The target is the ribonuclease P protein component from Actinomycetota.

Target sequence: MAGPGEGNPSRPRRKRRRLSRSGEFDKVYREGKSHASRHLVVYSFPRTGDGEEPRLGISVGRKVGGAVDRNRVKRLLREAFWATVGELPTGYDFVIVARPAAGALAAEEGERGIATALAEVLEGAGLAGGAPS

Starting nanobody, numbered sequentially along the chain: QVQLQESGGGLVQPGGSLRLSCAASGDTFNIADMGWYRQAPGHQRELVAVKRSDGSTRYTESVKGRFTISRDNARKMVYLQMNSLKPEDTAVYYCNAEQTYLGGDHEISIYYWGQGTQVTVSS

This is the structural model for those sequences.
């Protein structure tokens, strides 16, 4: 693991972000129910432990864009998710994967485009707007 | 893994103050971005404040100048000092942690929440 600033212009931001993946995240990703749309994939997994609040993972690959583009997509997805969390089933964990097209969507339509794409993928997965769980 | 437990909520008169505390467990607290959200009945959950691992902060506009977020990395604690409370501050307040991982060609952010603590401001 490279130290900050030693002979390389790369800077310490990498230290903040060099964690191994969580076992909970890996399980949802491998074993959860999934639904894909043009811009997003949603994974959901019923929680078998304690805790009532949903957990959210957001995965943004390099094909989405540069660091600024990826951070924008992540922020917009996080905000859109929490704006709608009251309509989602309780007792689940969620992972949202941004597909490459999400970068262009965020750049062209901003928060409205991302929120619409999230609502669409959640509805397609059968997760939005149902009876209370 | 991160577990969060809030405390310090209660009933307070308008103009009063409360200090919320959030005890975090887990081995990555000092690199997580920590924050507070709130949810009032009939409203969506909204950001109140965030204290990032780099020390920067952000507040929603309606609480600026009245609320202060702070963190104590040694004790794995996050605090929200709430002053000049108003009835519209009535909500369940949730502690939040964001951990970000780099894995291959992906950046993955995972969000953790506490159980929430009730704050009621009544005249």
């Amino acid at each position: 693991m490279a130290g900050p600033g030693e002979g390389n212009p790369s800077r310490p931001r990498r230290k903040r972000r060099r964690l191994s993946r969580s076992g909970e995240f890996d399980k949802v990703y491998r074993e959860g129910k999934s639904h894909a749309s043009r811009h997003l994939v949603v994974y959901s997994f019923p929680r078998t432990g304690d805790g009532e609040e949903p957990r959210l993972g957001i995965s943004v690959g390099r094909k989405v864009g540069g660091a600024v583009d990826r951070n924008r997509v992540k922020r917009l997805l996080r905000e859109a998710f929490w704006a709608t969390v009251g309509e989602l089933p309780t007792g689940y964990d969620f992972v949202i994967v941004a597909r490459p097209a999400a970068g262009a969507l965020a750049a062209e339509e901003g928060e409205r485009g991302i929120a619409t794409a999230l609502a669409e993928v959640l509805e397609g997965a059968g997760l939005a707007g149902g009876a209370p769980s | 893994q991160v577990q969060l437990q809030e405390s310090g909520g209660g009933l307070v008169q308008p103009g009063g103050s409360l200090r919320l505390s959030c005890a975090a467990s887990g081995d990555t607290f000092n690199i997580a971005d920590m924050g507070w959200y709130r949810q009032a009945p009939g409203h969506q959950r909204e950001l109140v404040a965030v204290k990032r691992s780099d020390g920067s902060t952000r507040y929603t506009e309606s609480v600026k100048g009245r609320f202060t977020i702070s963190r104590d990395n040694a004790r794995k604690m996050v605090y929200l000092q709430m002053n000049s409370l108003k009835p519209e501050d009535t909500a369940v307040y949730y502690c939040n942690a964001e951990q970000t991982y780099l894995g291959g060609d992906h950046e993955i952010s995972i969000y953790y929440w506490g159980q929430g603590t009730q704050v009621t401001v009544s005249s």

However plausible they look, the structures and binding effects that follow are all computed, not measured.

What is your verdict on L102F: a help, a hindrance, or neither?

Result: A predicted hindrance, so the starting design stays. L102, in the binder's CDR3 loop, only grazes target R17, R18 and L19. With the larger phenylalanine the nanobody has no reliable placement, which such light contacts do not explain.

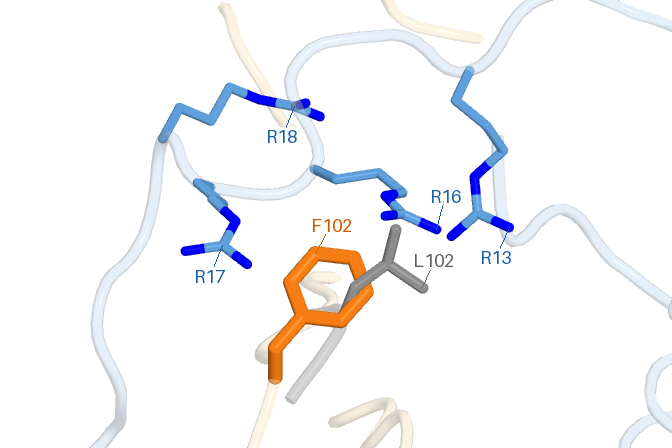
L102F near target R13, R16, R17 and R18, with the old side chain gray, the new one orange and target residues blue. Each close-up shows one of several predicted models, with close polar atoms joined by dashes; the text follows the consensus of the predictions, so the two can differ.

Can we order H106N+E107V+Y112W without worrying about losing binding?

Result: No, predicted binding drops sharply. In the original CDR3, H106 hydrogen-bonds to target S59, E107 forms a salt bridge with target K74, and Y112 rests against target R55. Valine cannot keep that bridge, but the variant's pose is uncertain and any of the three changes could be responsible.

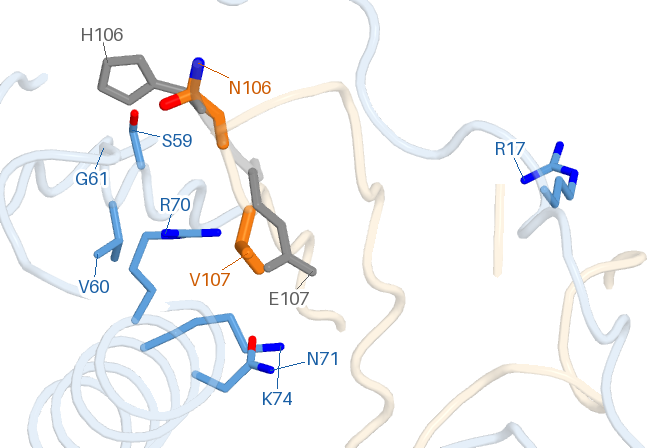
E107V and H106N near target S59, V60, G61 and K74.

Is G103K+G104E+I108P a stronger or weaker binder than the best design so far?

Result: Much weaker, by prediction. The two CDR3 glycines skim target R21 and R62, while I108 lies against target S59. The variant finds no convincing fit. Losing glycines may stiffen the loop, and proline may distort the stretch that pairs with the target's backbone.

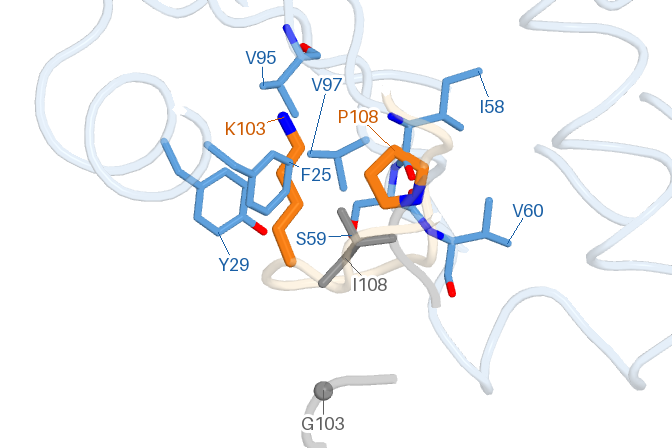
I108P and G103K in an overlay with target F25, Y29, I58, S59 and V60.

Should S109R go forward into affinity maturation?

Result: No, it is predicted to undermine binding badly. Binder S109 makes a backbone hydrogen bond with target I58 and also bonds to target K74. Arginine leaves the pose unresolved, perhaps because it brings bulk and positive charge beside that lysine.

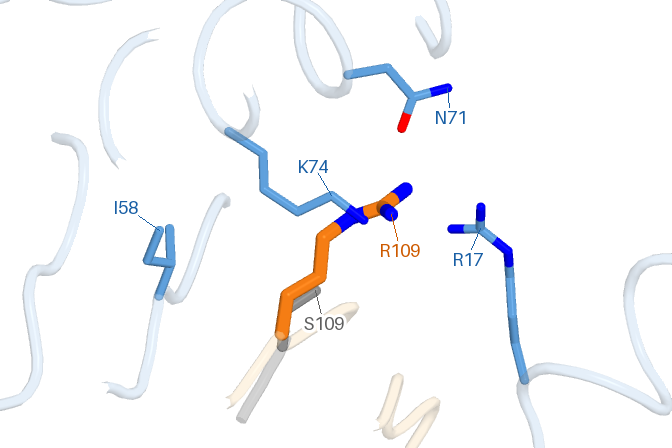
S109R in an overlay with target I58, N71 and K74.

Is binding preserved in the E107W variant?

Result: No, modelled binding is greatly reduced. Binder E107 pairs its backbone with target V60 and its charge with target K74. Tryptophan yields no dependable pose, suggesting that this spot misses the acid, cannot house the large ring, or both.

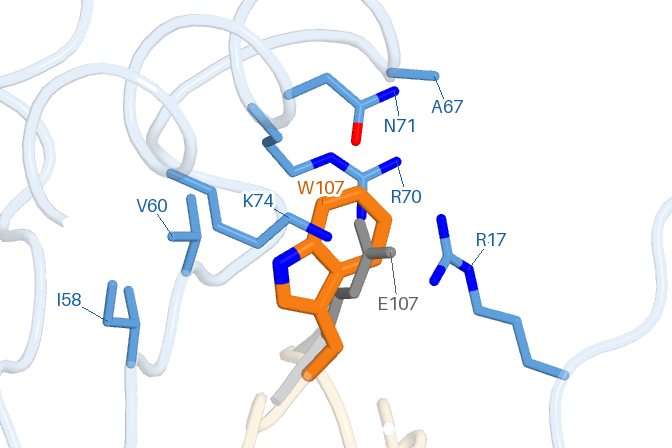
E107W near target V60, R70, N71 and K74.

What binding outcome would you expect from S109Q?

Result: Likely impaired, the prediction says. With glutamine, the binder's hydrogen bonds to target I58 and K74 give way to an uncertain placement. This neutral residue costs less than arginine did, so size may be one problem here and positive charge another.

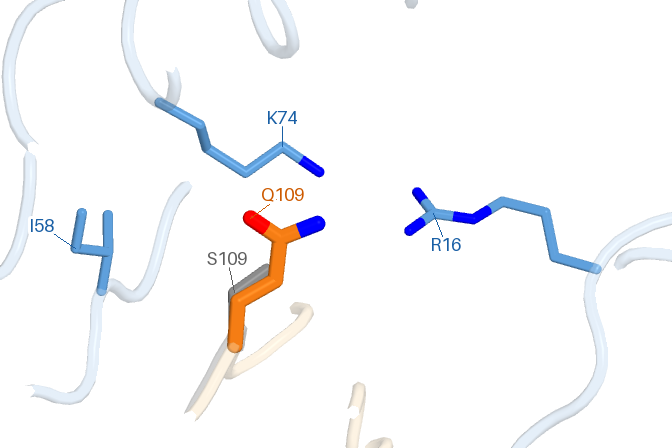
S109Q near target R16, I58 and K74.

Is I108D a help, a hindrance, or neither?

Result: A large predicted hindrance. Binder I108 lies on the target strand at S59, whereas the aspartate variant has no clear docking position. Both replacements tried here fare badly, consistent with a need for a hydrophobic residue that suits a strand.

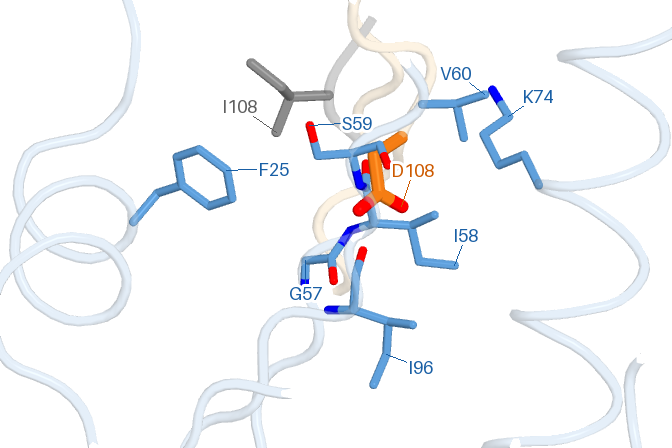
I108D in an overlay with target F25, I58, S59 and V60.

Could we order G103R without fear of losing binding?

Result: Yes, binding is expected to improve, and the change is kept. Binder G103 only brushes target R21. The arginine has no stable partner at this stage, but the pose shifts, so the benefit may be indirect.

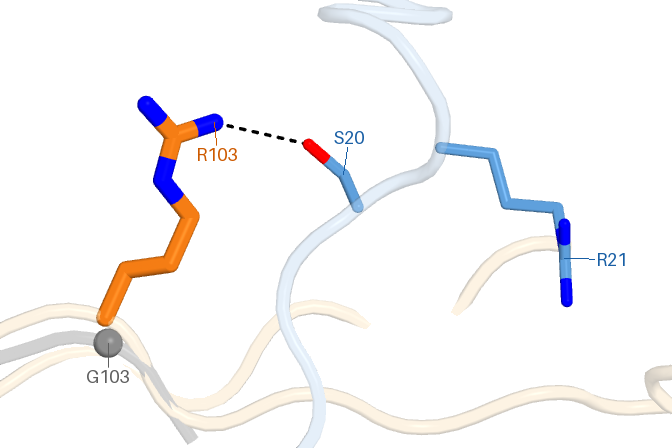
G103R near target S20 and R21.

Does F29S+R52Y+T57A bind more strongly or more weakly than the best design so far?

Result: Far more strongly, by prediction, and all three changes carry forward. In CDR2, R52 has no steady partner, whereas Y52 lies against target R75. Binder positions 29 and 57 make no lasting contact before or after.

The pose shifts: binder D33 gains salt bridges with target R75 and R78, framework Y37 meets target W82, and binder S109 loses its hydrogen bond to target K74. Replacing a positive charge with an aromatic ring plausibly suits this arginine-rich helix, though no single change can take the credit.

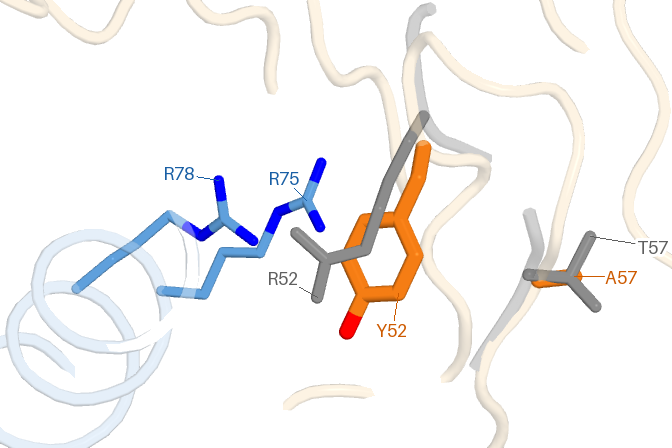
R52Y and T57A in an overlay with target R75 and R78.

Does D33E+G104H+I110N belong in affinity maturation?

Result: No, computed binding suffers severely. Binder D33 bridges target R75 and R78, I110 sits against target F25, and G104 has no regular partner. The variant cannot be placed reliably. Longer glutamate may misalign the bridges, and polar asparagine may suit the phenylalanine poorly, but this round cannot separate the effects.

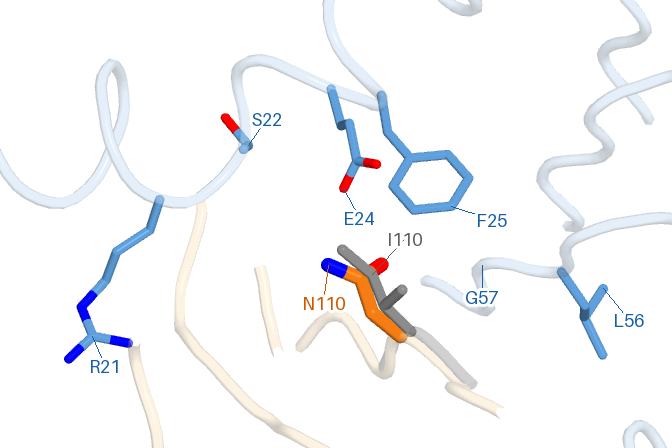
I110N near target R21, S22, F25 and L56.

Does the R58T variant preserve binding?

Result: No, predicted binding is reduced. R58, in CDR2, forms a salt bridge with target E111, while the short, neutral threonine holds no contact. The lost charge pair is the likely cost.

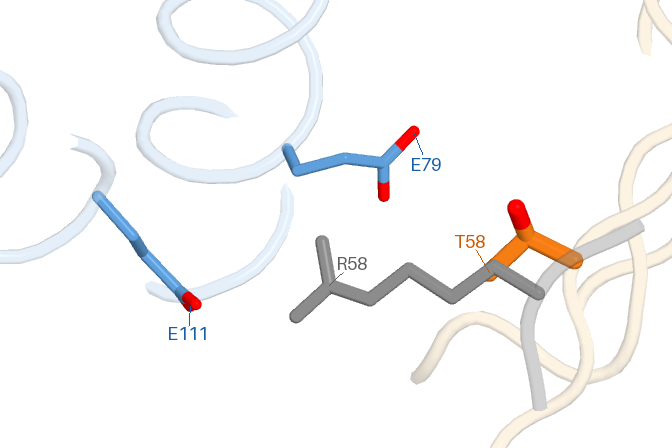
R58T near target E79 and E111.

What should we expect of Y52F, relative to the best design so far?

Result: Binding is predicted to be impaired. Either ring lies against target R75, but with phenylalanine, binder E98 loses its salt bridge to target R78. The tyrosine's hydroxyl may help keep this polar neighborhood aligned.

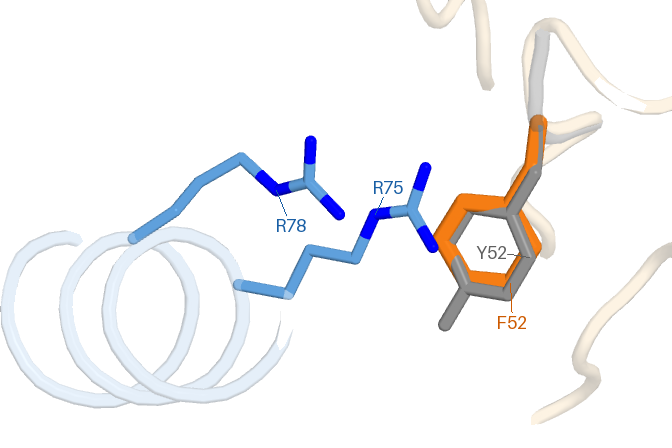
Y52F near target R75 and R78.

Your verdict on A32T: help, hindrance, or neither?

Result: A predicted help, and it joins the best design so far. Neither residue at this CDR1 position keeps contact with the target, yet the pose shifts and binder Y111 now reaches target W82. Threonine may act indirectly, by adjusting the loop beside binder D33.

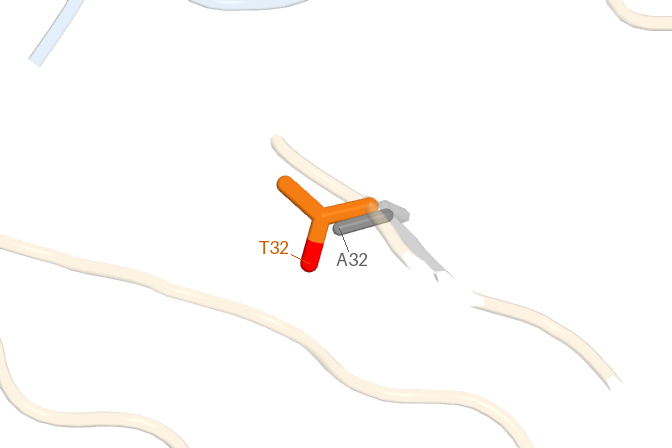
A32T, with no target residue close enough to be drawn.

Is N30T+L102F+Y112I safe to order without losing binding?

Result: No, binding is expected to drop. Binder position 30 stays out of contact, F102 grazes target R62 where leucine had no partner, and I112 touches target R21 as the tyrosine did. The contact between binder Y111 and target W82 disappears, which may account for the decline.

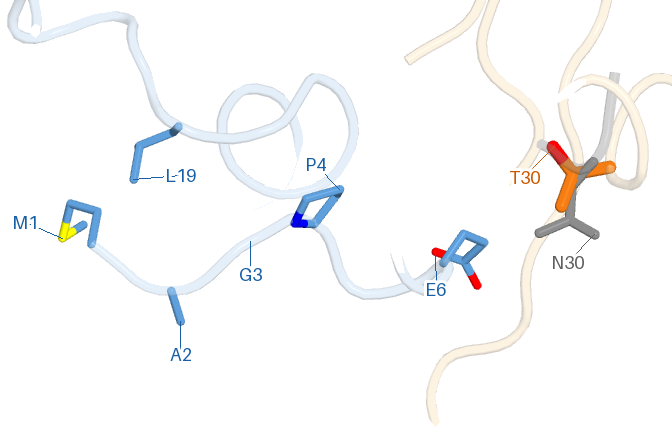
N30T near target M1, P4, E6 and L19.

Is Y111D a stronger or weaker binder than the best design so far?

Result: Weaker, as modelled. In CDR3, Y111 nestles among target L56, I58, R78 and W82. Aspartate still touches the last two and hydrogen-bonds to target R21, L56 and W82, but gives up the packing against L56 and I58. Elsewhere, target E79 gains a salt bridge with binder R58 and loses a hydrogen bond with binder Y37. The new polar bonds apparently cannot replace the ring's hydrophobic fit.

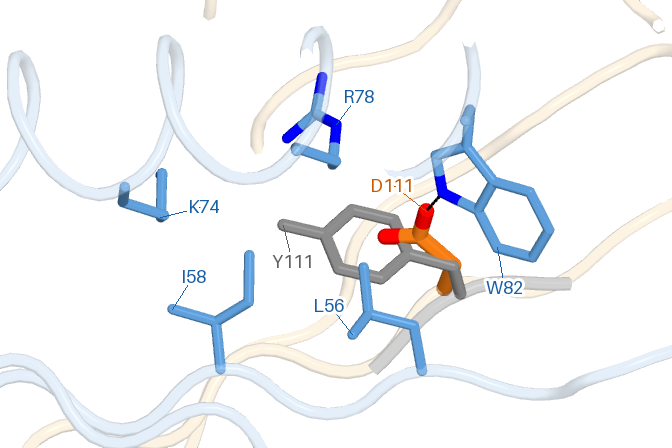
Y111D near target L56, I58, R78 and W82.

Should we take V50Y+L102V+Y111L into affinity maturation?

Result: No, it is predicted to weaken binding greatly. In CDR2, Y50 presses on target R78, which valine only skimmed, and binder position 102 remains free. L111 keeps target L56 and R78 but loses I58 and W82. Binder D27 gains a salt bridge to target R21, while binder D33 stops packing against target R78. An underfilled pocket and crowding around that arginine could both contribute.

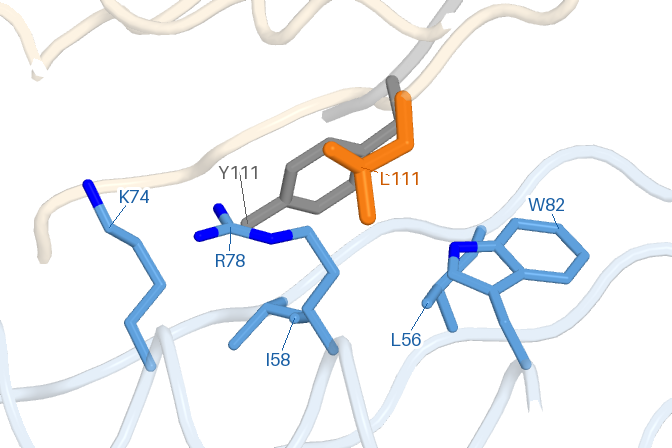
Y111L near target L56, I58, R78 and W82.

Is binding preserved with L102H?

Result: Yes, predicted binding is essentially unchanged, and leucine stays. Neither side chain holds a contact with the target, which may explain why this CDR3 position accepts the swap.

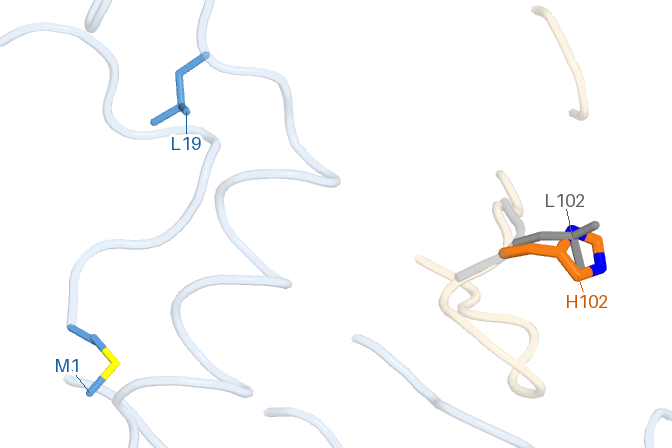
L102H near target M1 and L19.

What outcome do you expect for R103E+E107D+I110L?

Result: Predicted binding is heavily impaired. By now binder R103 has a salt bridge with target D26, and glutamate loses it, merely brushing target S20. D107 keeps the backbone bond to target V60 and adds a bridge to target R70. L110 retains target F25 but loses R21, while binder Y101 moves from target S22 to R21. The charge reversal is a plausible cause, though it is not tested alone.

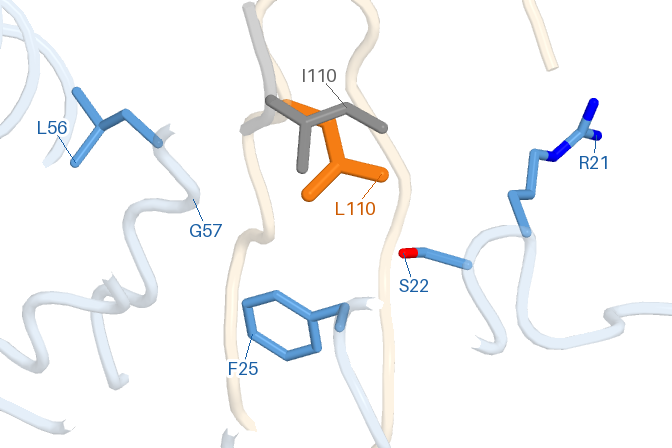
I110L near target R21, S22, F25 and L56.

The best design overall carries F29S+A32T+R52Y+T57A+G103R. It is predicted to bind far better than the start, with a confidently modelled interface.

Final sequence: QVQLQESGGGLVQPGGSLRLSCAASGDTSNITDMGWYRQAPGHQRELVAVKYSDGSARYTESVKGRFTISRDNARKMVYLQMNSLKPEDTAVYYCNAEQTYLRGDHEISIYYWGQGTQVTVSS

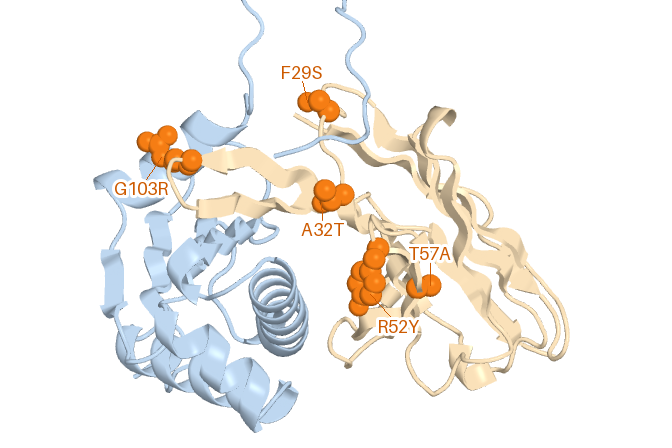
The final complex, target pale blue and binder pale orange, with side chains that differ from the start as orange spheres.

So what does this target want? The predictions favor a CDR3 that runs along its strand, with the backbones of binder D105, E107 and S109 bonded to target R62, V60 and I58. They prefer glutamate at binder position 107, small serine at 109, and isoleucines at 108 and 110, against target S59 and F25. Aromatic binder Y111 fills the space among target L56, I58, R78 and W82, and framework Y37 and W113 also cover that tryptophan.

Along the target's basic helix at K74, R75 and R78, the predictions favor the binder's acidic D33 and E98, plus a tyrosine, hydroxyl included, at 52. Binder arginines appear useful where they can reach target acids, as R103 does with D26 and, in an earlier pose, R58 does with E111. Changes without direct contact, such as A32T, can help too. The predictions argue against larger residues at binder position 109, tryptophan at 107, aspartate at 108, and giving up the ring at 111.